# Designing a nanobody against the antitoxin HigA-2

How does a binder cover a greasy patch while satisfying the polar groups around it? The bacterial antitoxin HigA-2 poses this problem at a site where leucines and valines lie beside a glutamate, an arginine and exposed backbone. Burying hydrocarbon is generally favorable, but polar groups that lose their water need new partners.

The target sequence is: MTRKKRNSRILQEVHEMASDLHRIGLIDKRRMREFDALCHLDVHEMPPQKIKSLRQQARVSQAVFAALLNTSVSTVQKWEIGDKKPSGPSLKLLNLIERKGLEAVL

The starting nanobody is: QVQLQESGGGLVQAGGSLRLSCAASGIILSENSTAWYRQTPGKQRERIAIIKSSGDTMYVDSVKGRFTISRDDAKNTMYLQMNSLIPEDTAVYYCNLTRIGRDSIDNFWGRGTQVTVSS

This is the structural model for those sequences.
């Protein structure tokens, strides 16, 4: 349990949603274990400038970043200019990249 | 030109061992994520082991504790040590390299090597 568990209500709700998806077969057992680990981490909001910085430090284009995150280039572009916020699963993947680097999503 | 060449497959009795090799040319294995996949007829190719450029390894549950992925950087060769083989391990095994470039993600594949485990 991290010291930043004060934001854990949102994480609990996302974890409950992922558990429901797993129970009905929409996500597999391996993916569920990854969600379980992410839900117990301290997940920060990720402002547009930080998202852009993560991508630039990894030295990849918006297109490659989108492909690795299994999302569209348009979504990454919107994140980086602030027109869209990352969703719960996407935000968790971005936090994983921040902590462990881009290869963590492979 | 990038080439991946698998070797070491064959027929083995249940309980036995094999070591697969993947020799690379035209690319440096240690600078990329490299993996072993396997495929049985009628099923999708599955990744069973990966060794990342960092040296970190990951395995699927069905092979964990029995298979070991490793890399010899001096020989530019990746290995899969397969112990305690069972008939369910019968498959074509493929070497894979994923290169994350600035503007592209490239996947390179070997031709595959057959592993057959008899009961």

All structures and changes in binding here come from computation, not from experiment. Residues are numbered sequentially along each chain, without an antibody numbering scheme. Each step edits the current lead, the best design so far, in its binding loops, CDR1 to CDR3.

1. What does S104D do to a CDR3 serine that only grazes the target's Val64? Predicted binding stays about the same, and the starting design remains the current lead. The aspartate is just as loosely engaged with Val64, so its charge probably has little to act on.

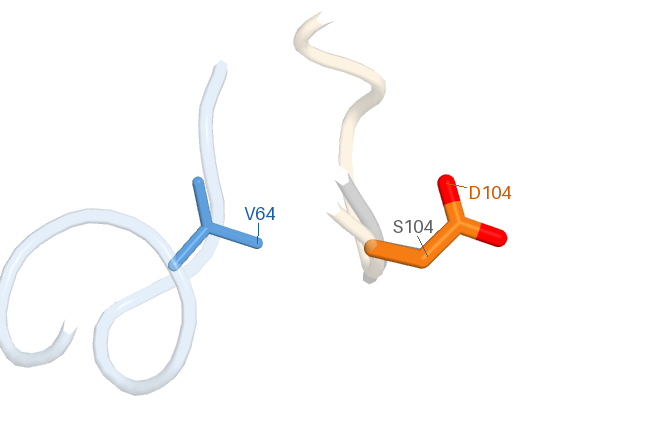
S104D beside the target's Val64, with the old side chain in gray, the new one in orange and target residues in blue. Only one of the repeated predictions is pictured each time, with dashes for its possible hydrogen bonds; the text goes by what most predictions agree on, which may be fewer bonds.

2. How does S54K/I100P fare, when the binder's Ser54 lightly brushes the target's Glu103 and its Ile100 rests against the target's Leu68, Leu102 and Leu106? The pair is predicted to weaken binding and is dropped. No reliable bound arrangement emerges. Proline may spoil the fit against the leucines or bend CDR3, but its effect cannot be separated from the lysine's.

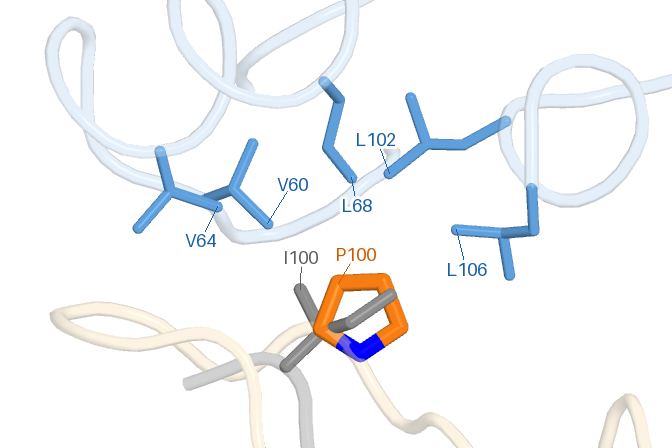
I100P with the target's Val60, Val64, Leu68, Leu102 and Leu106.

3. In CDR2, Lys52 lies against the target's Glu103 and hydrogen-bonds to its backbone, while Ser54 only skims that glutamate. What follows from K52F/S54P? This variant underperforms badly in silico and is discarded. Its placement on the target is uncertain. Phenylalanine cannot supply lysine's hydrogen bond, and proline restricts the loop, so either or both could be responsible.

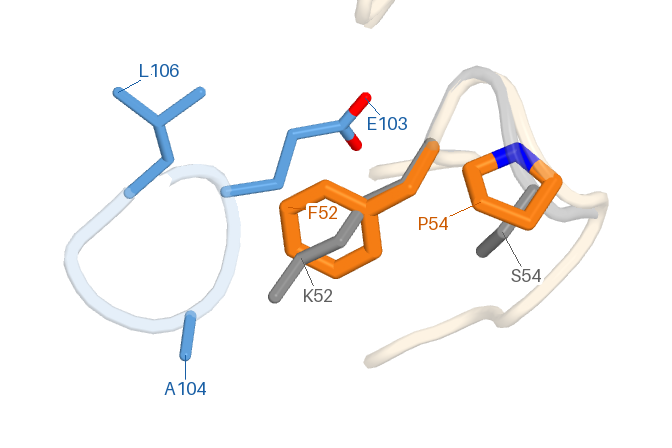
K52F/S54P laid onto the earlier design's pose, with the target's Glu103, Ala104 and Leu106.

4. The binder's Ser53 hydrogen-bonds to the target's Glu103 through both backbone and side chain, so what happens with S53K? Little changes in the prediction, and serine stays. Lys53 keeps the backbone bond, but the side-chain bond disappears, as does a bond from the binder's Ser33 to Glu103. These hydroxyl bonds may be worth little more than the bonds to water they replace.

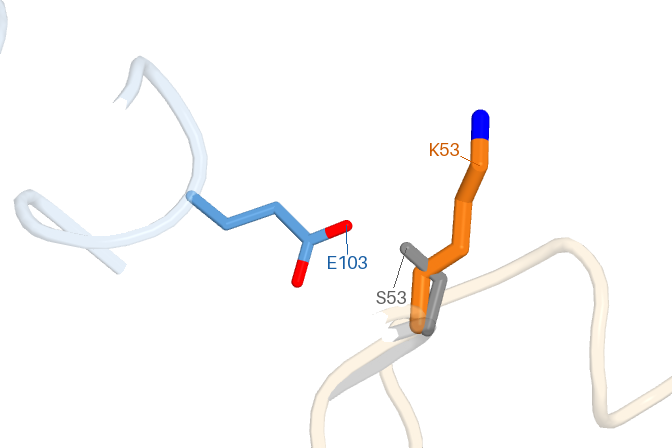
S53K near the target's Glu103, with the old binder laid onto the new pose.

5. What comes of K52R/N107R, which replaces the lysine bonded to the target's Glu103 backbone and a CDR3 asparagine with no lasting target contact? Together the edits are predicted to strengthen binding, and both enter the current lead. Arg52 hydrogen-bonds to the backbone of the target's Glu103 and Leu106 and lies against Glu103 and Ala104, despite the like charge of the target's Arg31 nearby. Arg107 finds no regular partner. The broad, donor-rich tip of Arg52 is a plausible explanation, although neither edit is tested alone.

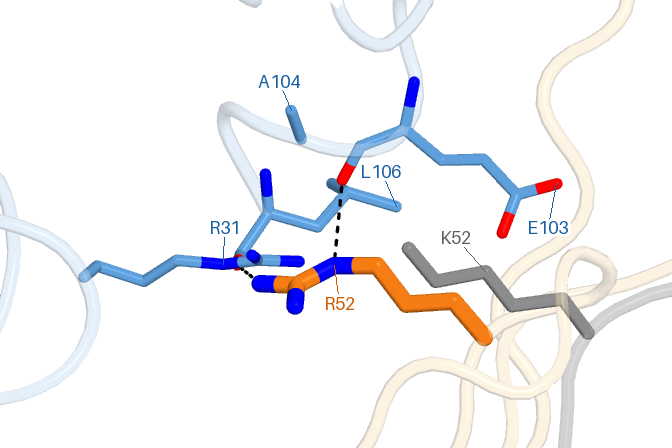
K52R among the target's Arg31, Glu103, Ala104 and Leu106.

6. With Arg52 now bonded to the target's backbone at Glu103 and Leu106, what does reversing its charge through R52D do? It is expected to hurt severely, so arginine stays. Asp52 still touches Glu103, but places negative charge beside negative charge and makes neither backbone bond. The binder shifts, and its Ser33 loses the bond to Glu103. Repulsion and the missing donors probably both contribute.

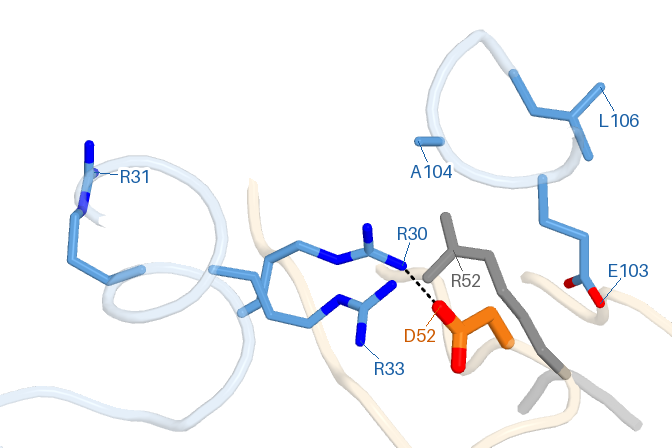
R52D with the target's Arg30, Arg31, Arg33, Glu103, Ala104 and Leu106.

7. The binder's Ile50 just reaches the target's Leu106, and its Thr57 has no consistent contact. How does the design respond to I50V/T57P? The pair is predicted to impair binding greatly and is set aside. The model gives no dependable pose, and the sparse original contacts do not explain so large a loss. Proline might distort CDR2, or the shorter valine might leave it less well supported.

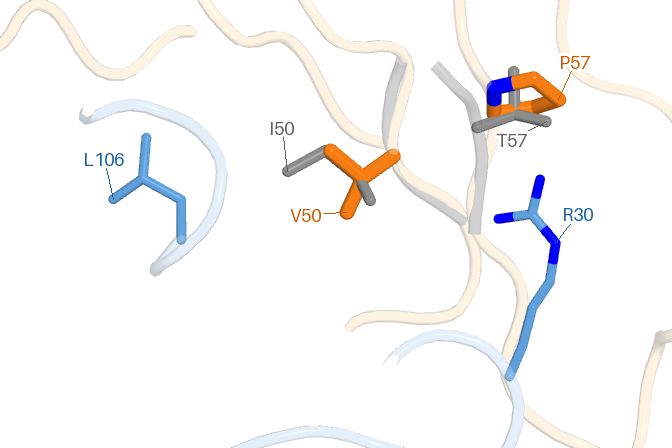
I50V/T57P laid onto the earlier design's pose, with the target's Arg30 and Leu106.

8. What about T57D/R102K, which alters that same unengaged threonine and a CDR3 arginine whose backbone hydrogen-bonds to the target's Ser61? The computed result is essentially level, and neither edit is kept. Asp57 stays out of steady contact, while Lys102 preserves the bonds to Ser61. Because they come from the binder's main chain, a similar side chain can presumably stand in.

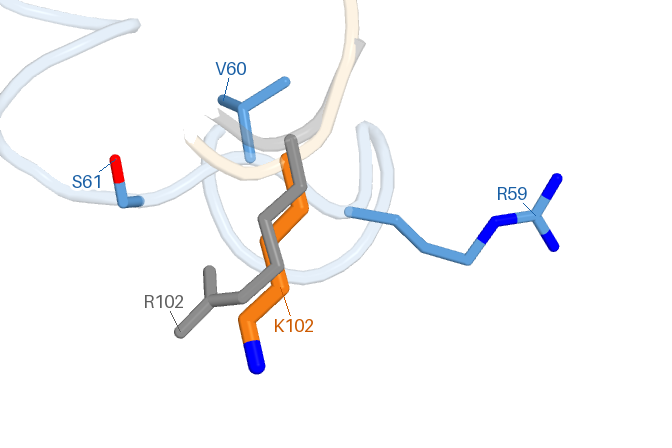
R102K beside the target's Arg59, Val60 and Ser61.

9. Does S104A, which removes the hydroxyl from the serine skirting the target's Val64, make a difference? No appreciable one is predicted, so the current lead stands. Ala104 remains at the fringe of Val64, and elsewhere the binder's Ile50 settles against the target's Leu106. With serine, aspartate and alanine performing alike, this side chain seems to contribute little.

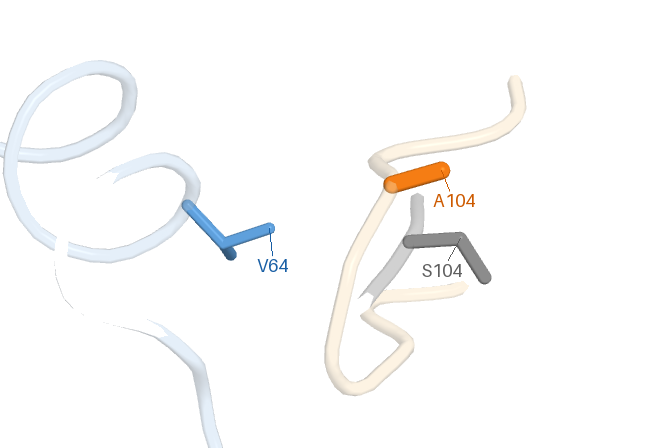
S104A next to the target's Val64.

10. How does I100F play out, putting an aromatic ring where isoleucine nestles against the target's Leu68, Leu102 and Leu106? The edit is predicted to diminish binding sharply and is rejected. There is no trustworthy pose from which to read new contacts. Since both residues are hydrophobic, shape is the likely issue: a broad, rigid ring may not fit where a compact, branched chain does.

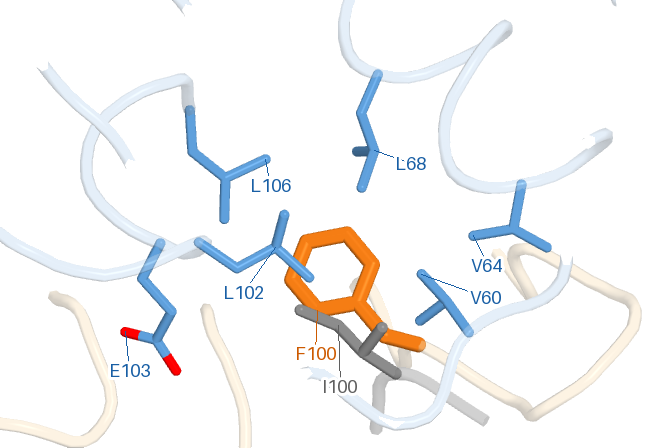
I100F with the target's Val60, Val64, Leu68, Leu102, Glu103 and Leu106.

11. The binder's Ser53 bonds to the target's Glu103, and its Gly101 passes lightly over the target's Arg59, Val60 and Val64. What do the rings of S53F/G101Y bring? They are expected to hurt a great deal, and neither is adopted. The complex cannot be modelled with confidence. Position 53 tolerates a long lysine in step 4, which casts some suspicion on replacing the small, flexible glycine, but the phenylalanine could also be at fault.

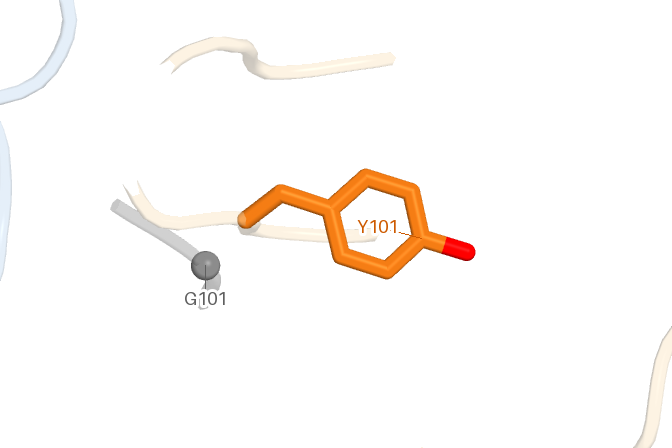
G101Y, with no target residue close enough to be drawn.

12. What is the effect of S33A, which takes away the CDR1 hydroxyl that hydrogen-bonds to the target's Glu103? This variant outperforms the current lead in silico and replaces it. The binder repositions, leaving Ala33 in faint contact with the target's Glu103 and Leu106. Those contacts do not account for the gain. Perhaps the hydroxyl costs more to pull out of water than its bond repays, or its removal allows a better seating.

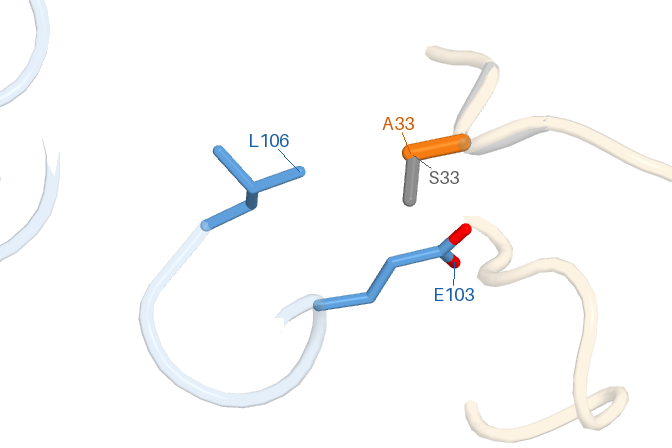
S33A near the target's Glu103 and Leu106, with the old binder laid onto the new pose.

13. The binder's Arg52 bonds to the target's backbone at Glu103 and Leu106, and its Thr98 leans on Leu106. Where does R52Y/T98V leave the design? Predicted binding is about even, and the pair is not retained. In a shifted pose, Tyr52 lies against Glu103 and bonds to the Leu106 backbone, while Val98 keeps threonine's packing. Tyrosine's hydroxyl may cover part of arginine's role as a donor, though the two edits could also offset each other.

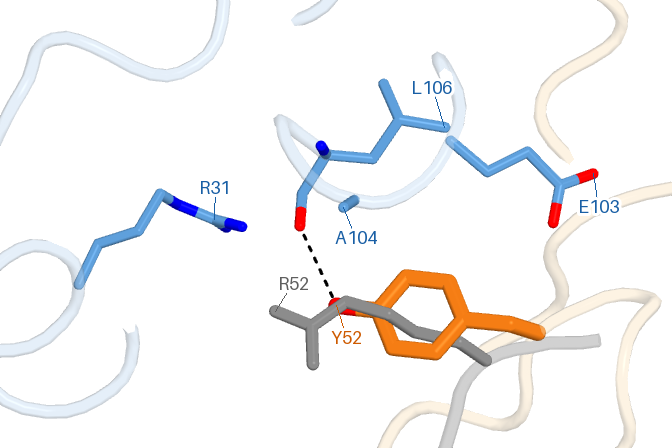
R52Y among the target's Arg31, Glu103, Ala104 and Leu106.

14. What happens when I105R brings a charge to the CDR3 position that sits against the target's Val64 and Leu68? The edit is predicted to weaken binding drastically, and isoleucine is retained. The pose moves, and Arg105 still presses on Leu68 but no longer on Val64. A long, charged side chain is probably a poor cover for this nonpolar surface.

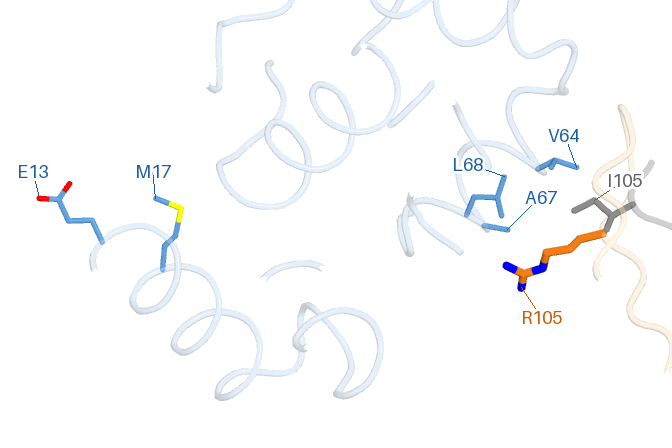
I105R with the target's Glu13, Met17, Val64, Ala67 and Leu68.

15. Met58 in CDR2 rests on the target's Arg31 and Glu34. How does the shorter, acidic side chain of M58D compare? It is predicted to improve binding and joins the current lead. The binder shifts, and Asp58 holds no persistent target contact, so no direct bond explains the result. Removing methionine may free the binder to settle, or the negative charge may suit the target's arginines at a distance.

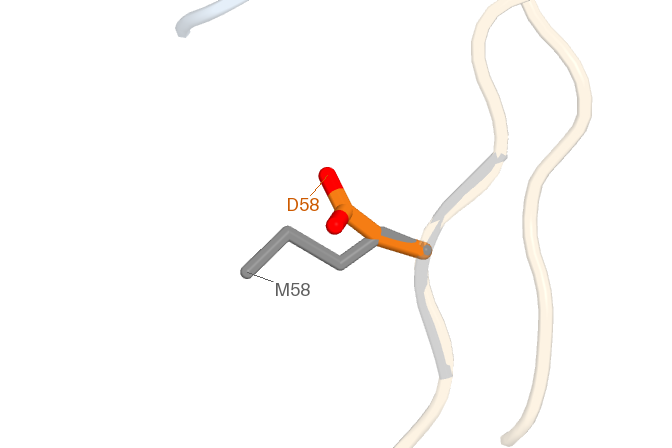
M58D with the old binder laid onto the new pose and no target residue near enough to be drawn.

16. What results from E31R/I100T, given that the binder's Glu31 hardly meets the target's Glu103 and its Ile100 fits against the target's Leu68, Leu102 and Leu106? The combination underperforms in silico and is left behind. The binder's new Arg31 is similarly marginal, while Thr100 only brushes those leucines and the target's Val60 and Val64. Looser packing by the smaller, polar threonine is the likelier cause, although the charge reversal may contribute.

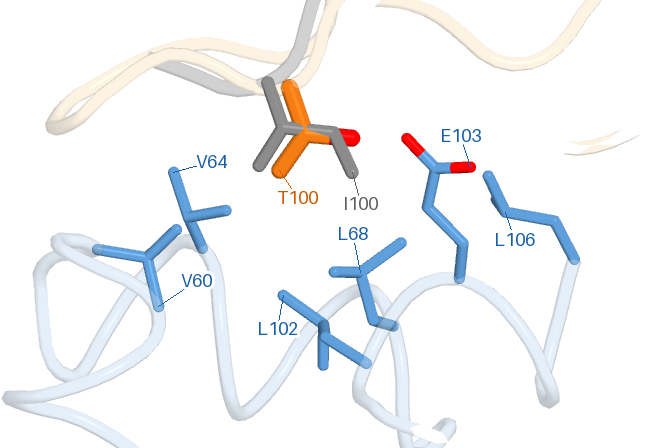
I100T with the target's Val60, Val64, Leu68, Leu102, Glu103 and Leu106.

17. How does I100W fare, setting the largest side chain where isoleucine meets those same target leucines? It is predicted to impair binding severely and is not kept. Trp100 reaches the target's Val64 and Glu103 as well as the leucines. The binder's Ala33 gains packing and a backbone bond with Glu103, and its Ile105 meets the target's Ala67. However, Arg52 loses its bond to the Glu103 backbone and its packing against the target's Ala104. The bulky ring may force a poorer fit despite its wider reach.

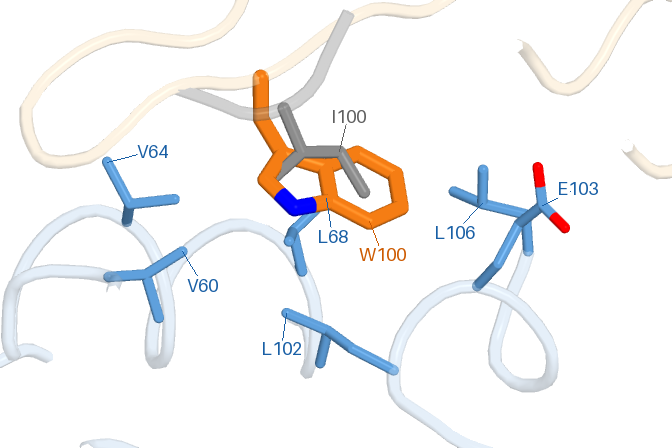
I100W with the target's Val60, Val64, Leu68, Leu102, Glu103 and Leu106.

The best design overall is the lead from step 15, carrying S33A/K52R/M58D/N107R. It outperforms the starting nanobody by a wide margin in silico, and its interface is modelled with confidence.

Its sequence is: QVQLQESGGGLVQAGGSLRLSCAASGIILSENATAWYRQTPGKQRERIAIIRSSGDTDYVDSVKGRFTISRDDAKNTMYLQMNSLIPEDTAVYYCNLTRIGRDSIDRFWGRGTQVTVSS

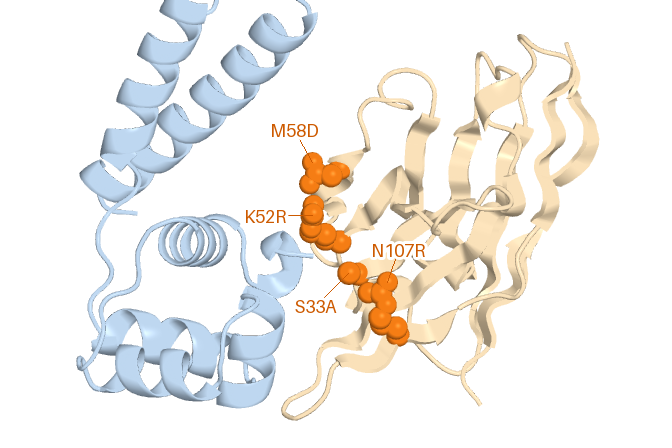
The whole final complex, with the target in pale blue, the binder in pale orange and side chains that differ from the start as orange spheres.

The predictions favor a binder with compact hydrophobic side chains in CDR3: Ile100 against the target's Leu68, Leu102 and Leu106, and Ile105 against its Val64 and Leu68. The binder's Ile50 and Thr98 add packing around Leu106.

Around this patch, they favor hydrogen bonds involving backbone. Binder position 52 suits a long donor such as arginine, which reaches the target's main chain at Glu103 and Leu106, and framework Arg47 also bonds to the Leu106 backbone. The binder's own backbone at positions 53 and 102 holds the target's Glu103 and Ser61, respectively, and both positions tolerate lysine. Alanine at binder position 33 and aspartate at 58 are preferred even though each gives up a contact.

The predictions argue against aromatic bulk at binder position 100, arginine at 105 and aspartate at 52. With less certainty, because the edits come in pairs, they also discourage threonine at 100, a large ring in place of Gly101, and proline at 54, 57 or 100.